Designing a nanobody against TsaE

The target was the tRNA threonylcarbamoyladenosine biosynthesis protein TsaE from Actinomycetota: MHLEILSESPGMTIELGKNFSKILTGGDIIIFSGELGGGKTTFISGLAGGLGVRENLSSPSFTILNQYQAGKLKLVHIDFYRLDGIDEFDNIGLDDHIYDSSSVICIEWGEKIQEYIKKDYLNICFNYIIEDGDSINKRIITFNSSNSYWDKKLAKLKKVLARVDIKYI

The starting nanobody, numbered sequentially along its chain, was: EVQLVESGGGLVQAGGSLRLSCVASGISLRYRNMAWYRQPPGNERDWVATINFGFTFYADSVKGRFTVSRDNAKNTLYLQMNSLEPEDTATYYCWDSGYRIWGQGTLVTVSS

This is the structural model for those sequences.
């Protein structure tokens, strides 16, 4: 399944993350891709708020992995931007988090590890809009799935987006 | 000016193969989020495949038969279509998410 949404502002990107969190359950894995500064962390901040995380979310580019308590769930936020090899995945205990049914896992720059992840995952891609004028705050947010698990969850997301009048193609 | 031009469509027998091309001008396709869509006769456009930042995704109806790829040197997006079925008959379009533009389309007809 494939959904593409125009986000008009950082505020809308946060609200999309919050609404997306409504379909999340423990064990879910989301891999974020797209251009640097393209809104990945902004979306994840909204997602975290929707799950009930009270802390300000910060990019784990230097810490590599941050964990947040979200009620009965745990939000695990991972950034692979600075990692150079597979051996570093063992140092952060990636398998322990991937197979933890109480964790929602958000991975930025996950291209390096996509073949390592054996579970079904969702991809969310972020792009700038390339237009004249005031497009600096606009983003294209694309949801992609090639598995039945996430296809069903994205069908639920369509219903959530319709209730808040967010359009998609 | 940014343009996408699809080509490689035609008539093919069931079980055959085709490779579609989408040549871009005015932009570099490197690292772009791009997709193939198709419009069967009298129907809406349906998503077929996506390529973004090294990820590829496919609709259930084409998974295992179709492959999306990109040649950065030729600035071209490809759709390799194998084991074609009459239900694959459609006009195929490429799409660039950042520019939000379509190509003109290329017709694929699969005969039984």
């Amino acid at each position: 399944m494939h959904l593409e949404i125009l986000s008009e502002s950082p505020g809308m990107t946060i609200e999309l993350g919050k609404n997306f969190s409504k379909i999340l359950t423990g064990g879910d894995i989301i891999i974020f891709s797209g251009e640097l500064g393209g809104g990945k962390t902004t979306f994840i901040s909204g997602l975290a708020g929707g799950l009930g995380v009270r802390e300000n979310l910060s990019s784990p580019s230097f810490t590599i992995l941050n964990q947040y308590q979200a009620g009965k769930l745990k939000l695990v936020h991972i950034d692979f931007y600075r990692l150079d090899g597979i051996d570093e995945f063992d140092n952060i205990g990636l398998d322990d988090h991937i197979y933890d049914s109480s964790s929602v896992i958000c991975i930025e720059w996950g291209e390096k590890i996509q073949e390592y992840i054996k579970k079904d995952y969702l991809n969310i891609c972020f792009n700038y809009i390339i237009e004249d004028g005031d497009s600096i705050n606009k983003r294209i947010i694309t949801f992609n799935s090639s598995n039945s698990y996430w296809d069903k969850k994205l069908a639920k997301l369509k219903k959530v987006l319709a209730r808040v009048d967010i359009k998609y193609i | 000016e940014v343009q996408l031009v699809e080509s490689g469509g035609g008539l093919v027998q069931a079980g055959g193969s085709l490779r579609l091309s989408c040549v871009a001008s005015g932009i570099s396709l490197r690292y772009r989020n791009m997709a193939w869509y198709r419009q069967p006769p009298g129907n809406e456009r349906d998503w077929v495949a996506t390529i973004n930042f090294g990820f590829t995704f496919y609709a259930d109806s084409v998974k295992g038969r179709f492959t999306v790829s990109r040649d950065n040197a030729k600035n071209t997006l490809y759709l390799q279509m194998n084991s074609l079925e009459p239900e694959d008959t459609a006009t195929y379009y490429c799409w660039d998410s950042g520019y939000r533009i379509w190509g003109q389309g290329t017709l694929v007809t699969v005969s039984s």

All structures and binding outcomes here were computed, not measured.

1. The first mutant was F57L+Y99Q. Phe57 in CDR2 had rested against the target's Tyr121, Asn123, Asn144 and Ser145, and Tyr99 in CDR3 against its Ile130. This variant was predicted to bind less avidly than the starting design, which was kept. No reliable pose emerged, and either lost ring could have been responsible.

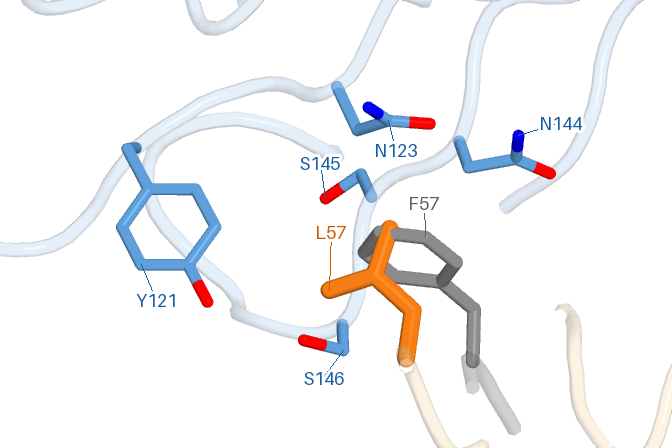
F57L near target Tyr121, Asn123, Asn144 and Ser145, with the old side chain gray, the new one orange and target residues blue. Dashes in these pictures mark polar contacts in a single prediction; the text goes by what most predictions agree on, which may be fewer bonds.

2. G98S+Y99F altered neighboring CDR3 residues. Gly98 had formed a backbone-to-backbone hydrogen bond with target Ile130, which Tyr99 also touched. The pair raised predicted affinity and was carried forward. Both contacts survived, while Ser98 added packing against Ile130 and a hydrogen bond to the target's Tyr128 backbone. The serine may have anchored the loop, though this mutant alone could not apportion credit.

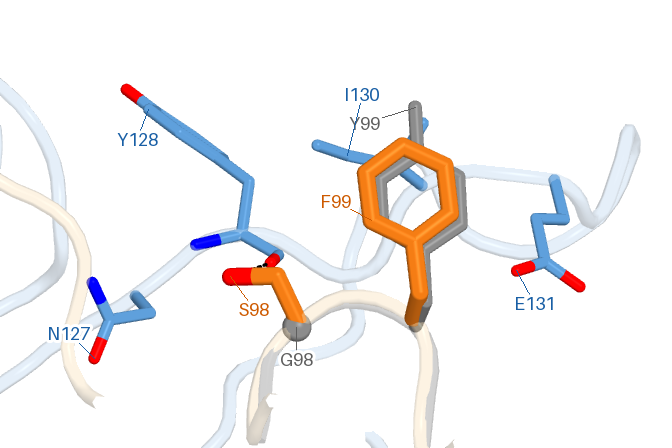
G98S+Y99F beside target Tyr128 and Ile130.

3. F53P replaced a CDR2 ring that had lain against target Gly34, Glu35, Glu111 and Cys125. Modelled binding was better, and the change was kept. Pro53 only grazed Glu111, and binder Asn52 lost its hydrogen bond to target Ser33, so contacts did not explain the gain. Proline may have stiffened the loop.

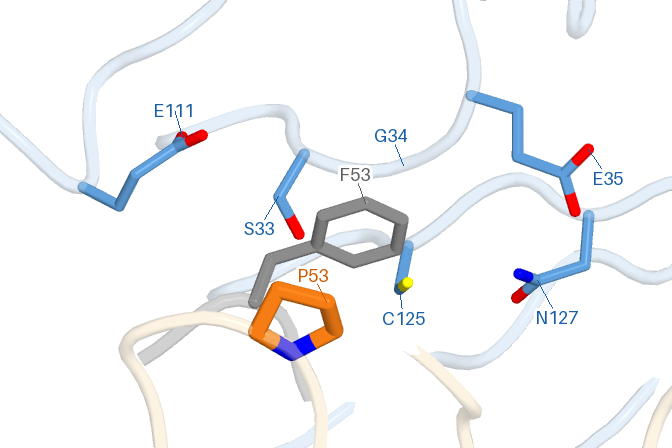
F53P near target Gly34, Glu35, Glu111 and Cys125.

4. In G54H+R100L, Gly54 had made a backbone hydrogen bond to target Gln114, while Arg100 had formed a salt bridge with target Glu4 and touched Ile129 and Ile140. The variant was expected to bind far less avidly than the best design so far and was dropped. It had no dependable pose. Leucine cannot form a salt bridge, and histidine may have strained CDR2, but their effects were not separated.

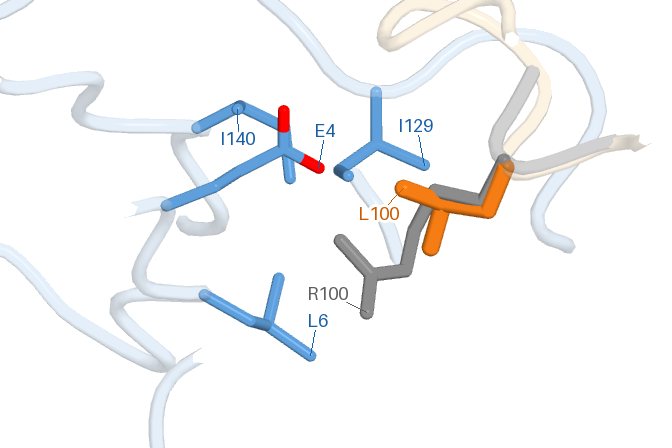
R100L laid onto the earlier design's pose, near target Glu4, Ile129 and Ile140.

5. N33S+F55L shortened two side chains. Asn33 in CDR1 had touched target Cys125 and hydrogen-bonded to Asn127 and Thr142, while Phe55 had covered target Ile31, Ser33, Glu111, Gln114, Tyr121 and Asn123. Computed affinity rose, and both changes stayed. The binder's new Ser33 merely brushed the old partners, Leu55 retained only Glu111, Gln114 and Asn123, and Gly54 lost its hydrogen bond. The contacts offered no explanation, and neither change could be credited alone.

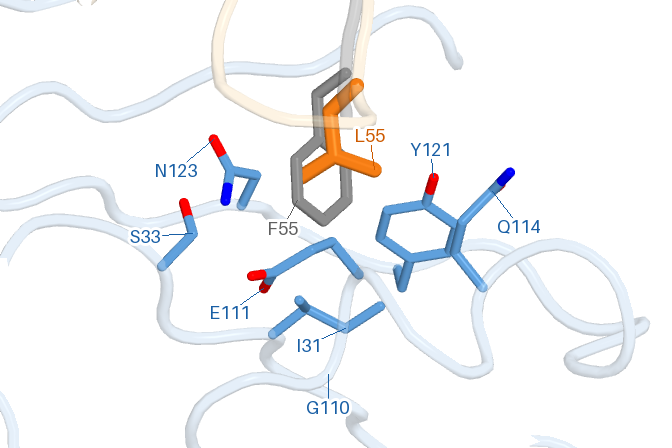
F55L among target Ile31, Glu111, Gln114, Tyr121 and Asn123.

6. F57L by itself replaced the ring lying on target Tyr121, Asn123, Asn144 and Ser145. Predicted binding was far worse, so Phe57 remained. The mutant could not be placed with confidence. Leucine is also hydrophobic, which suggested that this patch needed the breadth of a flat aromatic ring.

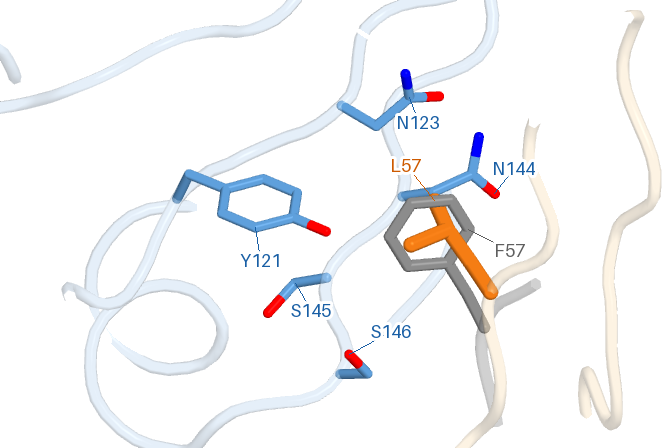
F57L beside target Tyr121, Asn123, Asn144 and Ser145.

7. S98D put a charge where serine had hydrogen-bonded to the backbones of target Tyr128 and Ile130 and packed against the latter. The variant was predicted to bind far less avidly than the best design so far and was discarded. Asp98 touched Ile129 and Ile130 and bonded to the Ile130 backbone, but lost Tyr128. CDR1 gained hydrogen bonds, while Phe57 left target Tyr121 and Arg100 left Ile140. A carboxylate probably suited this spot poorly, since it cannot donate a hydrogen bond as a hydroxyl does.

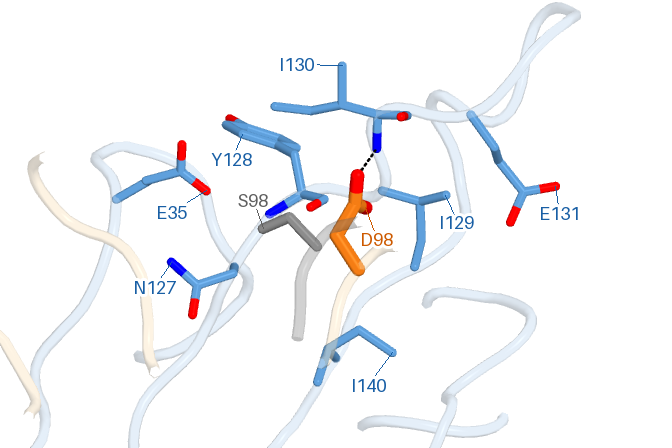
S98D near target Tyr128, Ile129, Ile130 and Glu131.

8. F99Y restored the hydroxyl to the ring resting on target Ile130. It left computed affinity essentially unchanged, and Phe99 was retained. Tyrosine packed against the same residue, so the hydroxyl apparently mattered little. This pointed to G98S as the likelier source of the second mutant's gain.

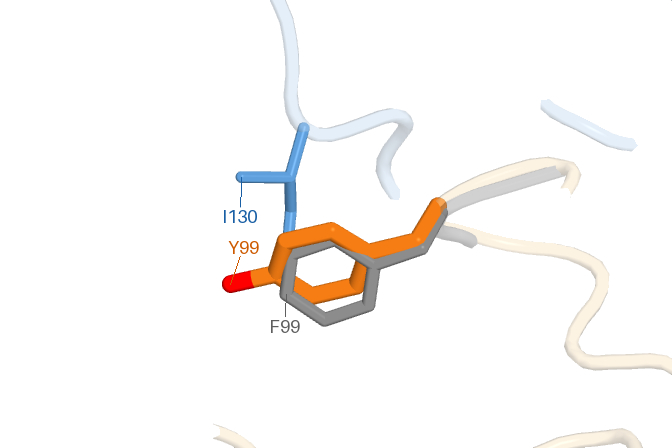
F99Y beside target Ile130.

9. Y58F removed a hydroxyl from a CDR2 residue whose backbone had hydrogen-bonded to target Ser146. Modelled binding was about the same, and Tyr58 stayed. Phe58 made the same bond, as expected for a contact through the main chain.

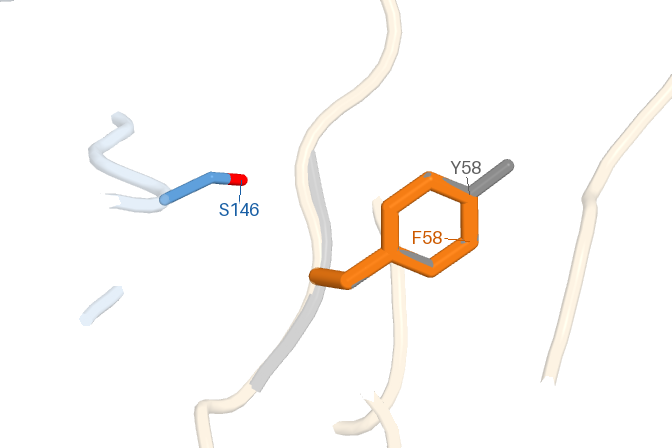
Y58F beside target Ser146.

10. F57N+W95N exchanged two aromatics for amides. Phe57 had occupied the patch around target Tyr121, and Trp95 had hydrogen-bonded to target Glu4 and packed against it and Ile169. The variant was expected to bind less avidly than the best design so far and was set aside. Asn57 bonded to the target's Ser145 backbone, while Asn95 found no stable partner. The pose shifted, bringing binder Tyr31 onto target Gly34, Glu35 and Trp109 and breaking contacts with Met1 and His2. Small polar groups probably could not replace the lost packing.

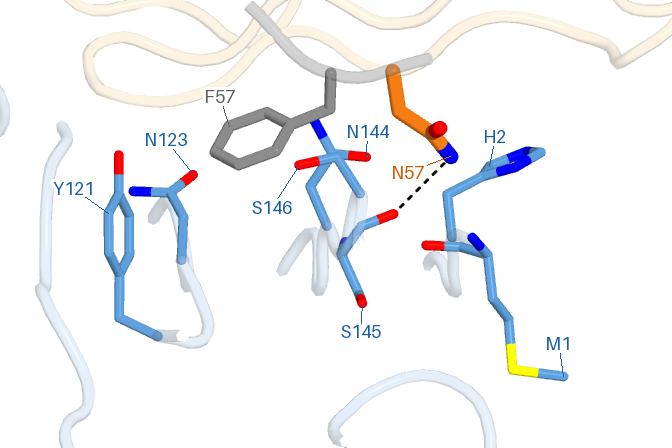
F57N near target Tyr121, Asn123, Asn144 and Ser145.

11. S97T added a methyl group to a CDR3 residue that had hydrogen-bonded to target Glu4. It raised predicted affinity and was adopted. Thr97 packed against target Asn127 and Ile140 instead, and binder Ser33 gained a hydrogen bond to Asn127, although Trp95 also lost contact with Glu4. The snugger fit apparently outweighed the lost bonds.

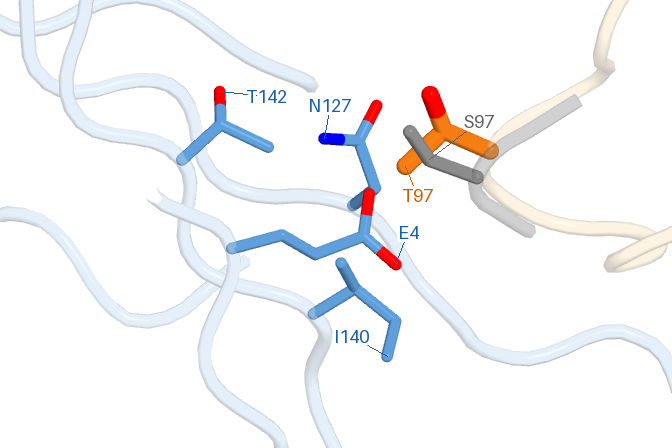
S97T among target Glu4, Asn127, Ile140 and Thr142.

12. In N52I+F57N, Asn52 had hydrogen-bonded to target Asn123 and touched Cys125, while Phe57 had covered the adjoining Tyr121 patch. Computed binding was far worse, and neither change was kept. No trustworthy pose was found. Losing the ring again was a plausible cause, perhaps compounded by isoleucine's inability to replace the amide's hydrogen bond.

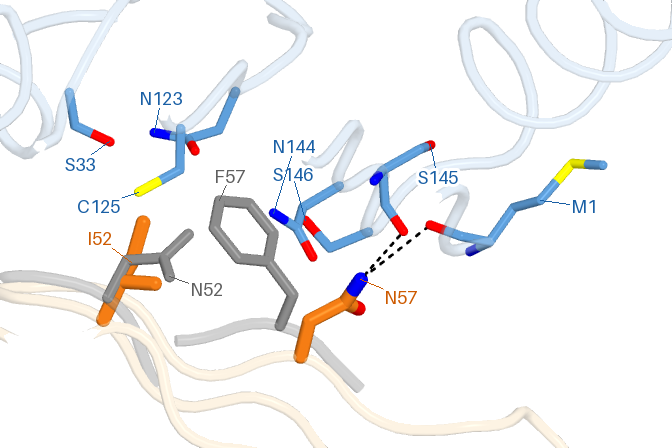
N52I+F57N near target Asn123, Cys125, Asn144 and Ser145.

13. G54H alone added a side chain where glycine had only skimmed target Glu111 and Gln114. The variant was predicted to bind less avidly than the best design so far, so Gly54 stayed. His54 made no lasting target contact. The loop may have depended on backbone angles that glycine adopts more easily.

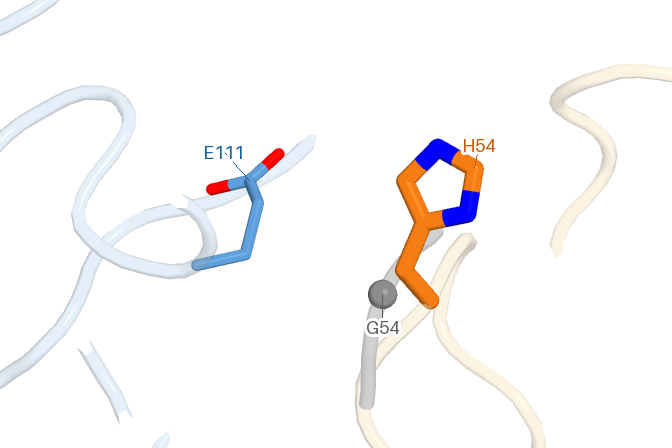
G54H near target Glu111.

14. L55F+R100Y introduced two rings. Leu55 had touched target Glu111, Gln114 and Asn123, and Arg100 had paired with target Glu4 and leaned on Ile140. Predicted affinity fell sharply, and the mutant was dropped. Phe55 regained Ile31 and Tyr121, but Tyr100 touched only Ile169. Among other rearrangements, Phe57 lost target Tyr121 and Thr97 lost Asn127. The missing salt bridge was a likely cause, though Phe55 may have contributed.

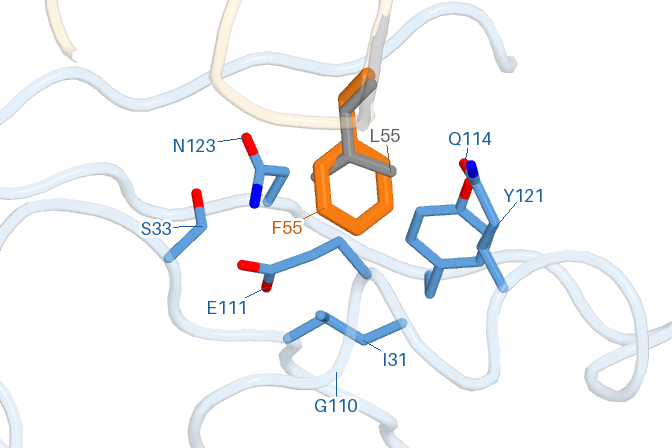
L55F among target Ile31, Glu111, Gln114, Tyr121 and Asn123.

15. Y58W+S98T enlarged two residues. Tyr58 had bonded through its backbone to target Ser146, and Ser98 to the backbones of target Tyr128 and Ile130. Modelled binding was worse, and the pair was not kept. Trp58 preserved its bond and added packing on Ser146, and Trp95 regained its bond to target Glu4. Thr98 touched Ile129 and Ile130 but lost both hydrogen bonds. Its branching may have displaced the loop, although it was never tested alone.

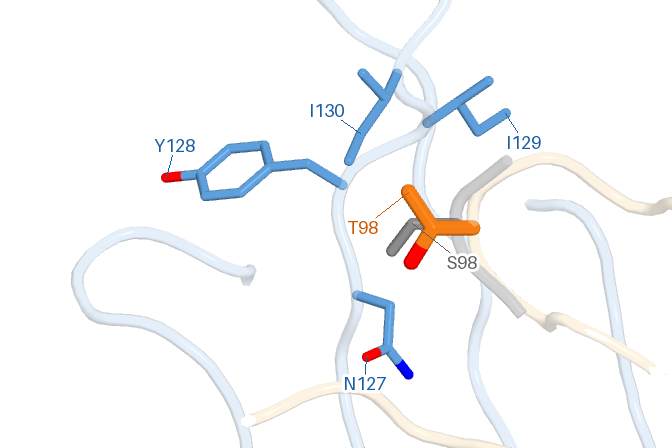
S98T near target Tyr128, Ile129 and Ile130.

The best design overall was the eleventh mutant, which carried N33S+F53P+F55L+S97T+G98S+Y99F and was predicted to bind far better than the start, with a confidently modelled interface: EVQLVESGGGLVQAGGSLRLSCVASGISLRYRSMAWYRQPPGNERDWVATINPGLTFYADSVKGRFTVSRDNAKNTLYLQMNSLEPEDTATYYCWDTSFRIWGQGTLVTVSS

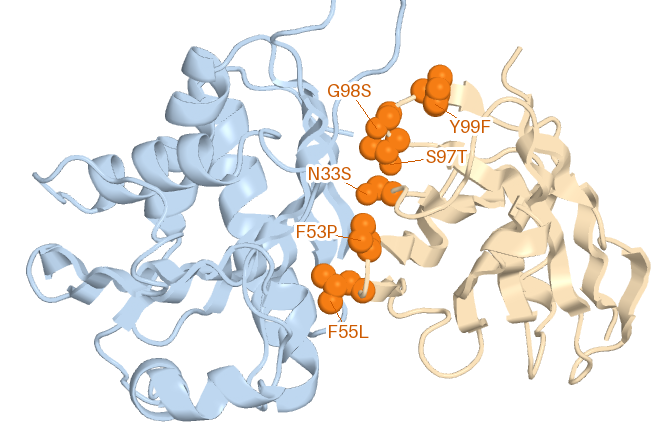
The final complex, with the target pale blue, the binder pale orange and side chains that differ from the start as orange spheres.

In CDR2, the predictions favored an aromatic Phe57 on target Tyr121, Asn123, Asn144 and Ser145, with glycine at 54 and proline at 53. In CDR3, they favored Thr97 against target Asn127 and Ile140, and a small, neutral Ser98 bonding to the Tyr128 and Ile130 backbones. Phenylalanine and tyrosine served equally at 99, over target Ile130, and at 58, beside target Ser146.

Support for binder Ser33, Leu55, Asn52 and the salt bridge from Arg100 to target Glu4 came only from paired changes. Binder Tyr37, Trp47 and Thr50 held the target's N-terminus, and Lys63 its Ser146, but none was varied. The predictions argued against leucine at 57, aspartate at 98 and histidine at 54, and more tentatively against asparagine at 57, threonine at 98 or losing the charge at 100.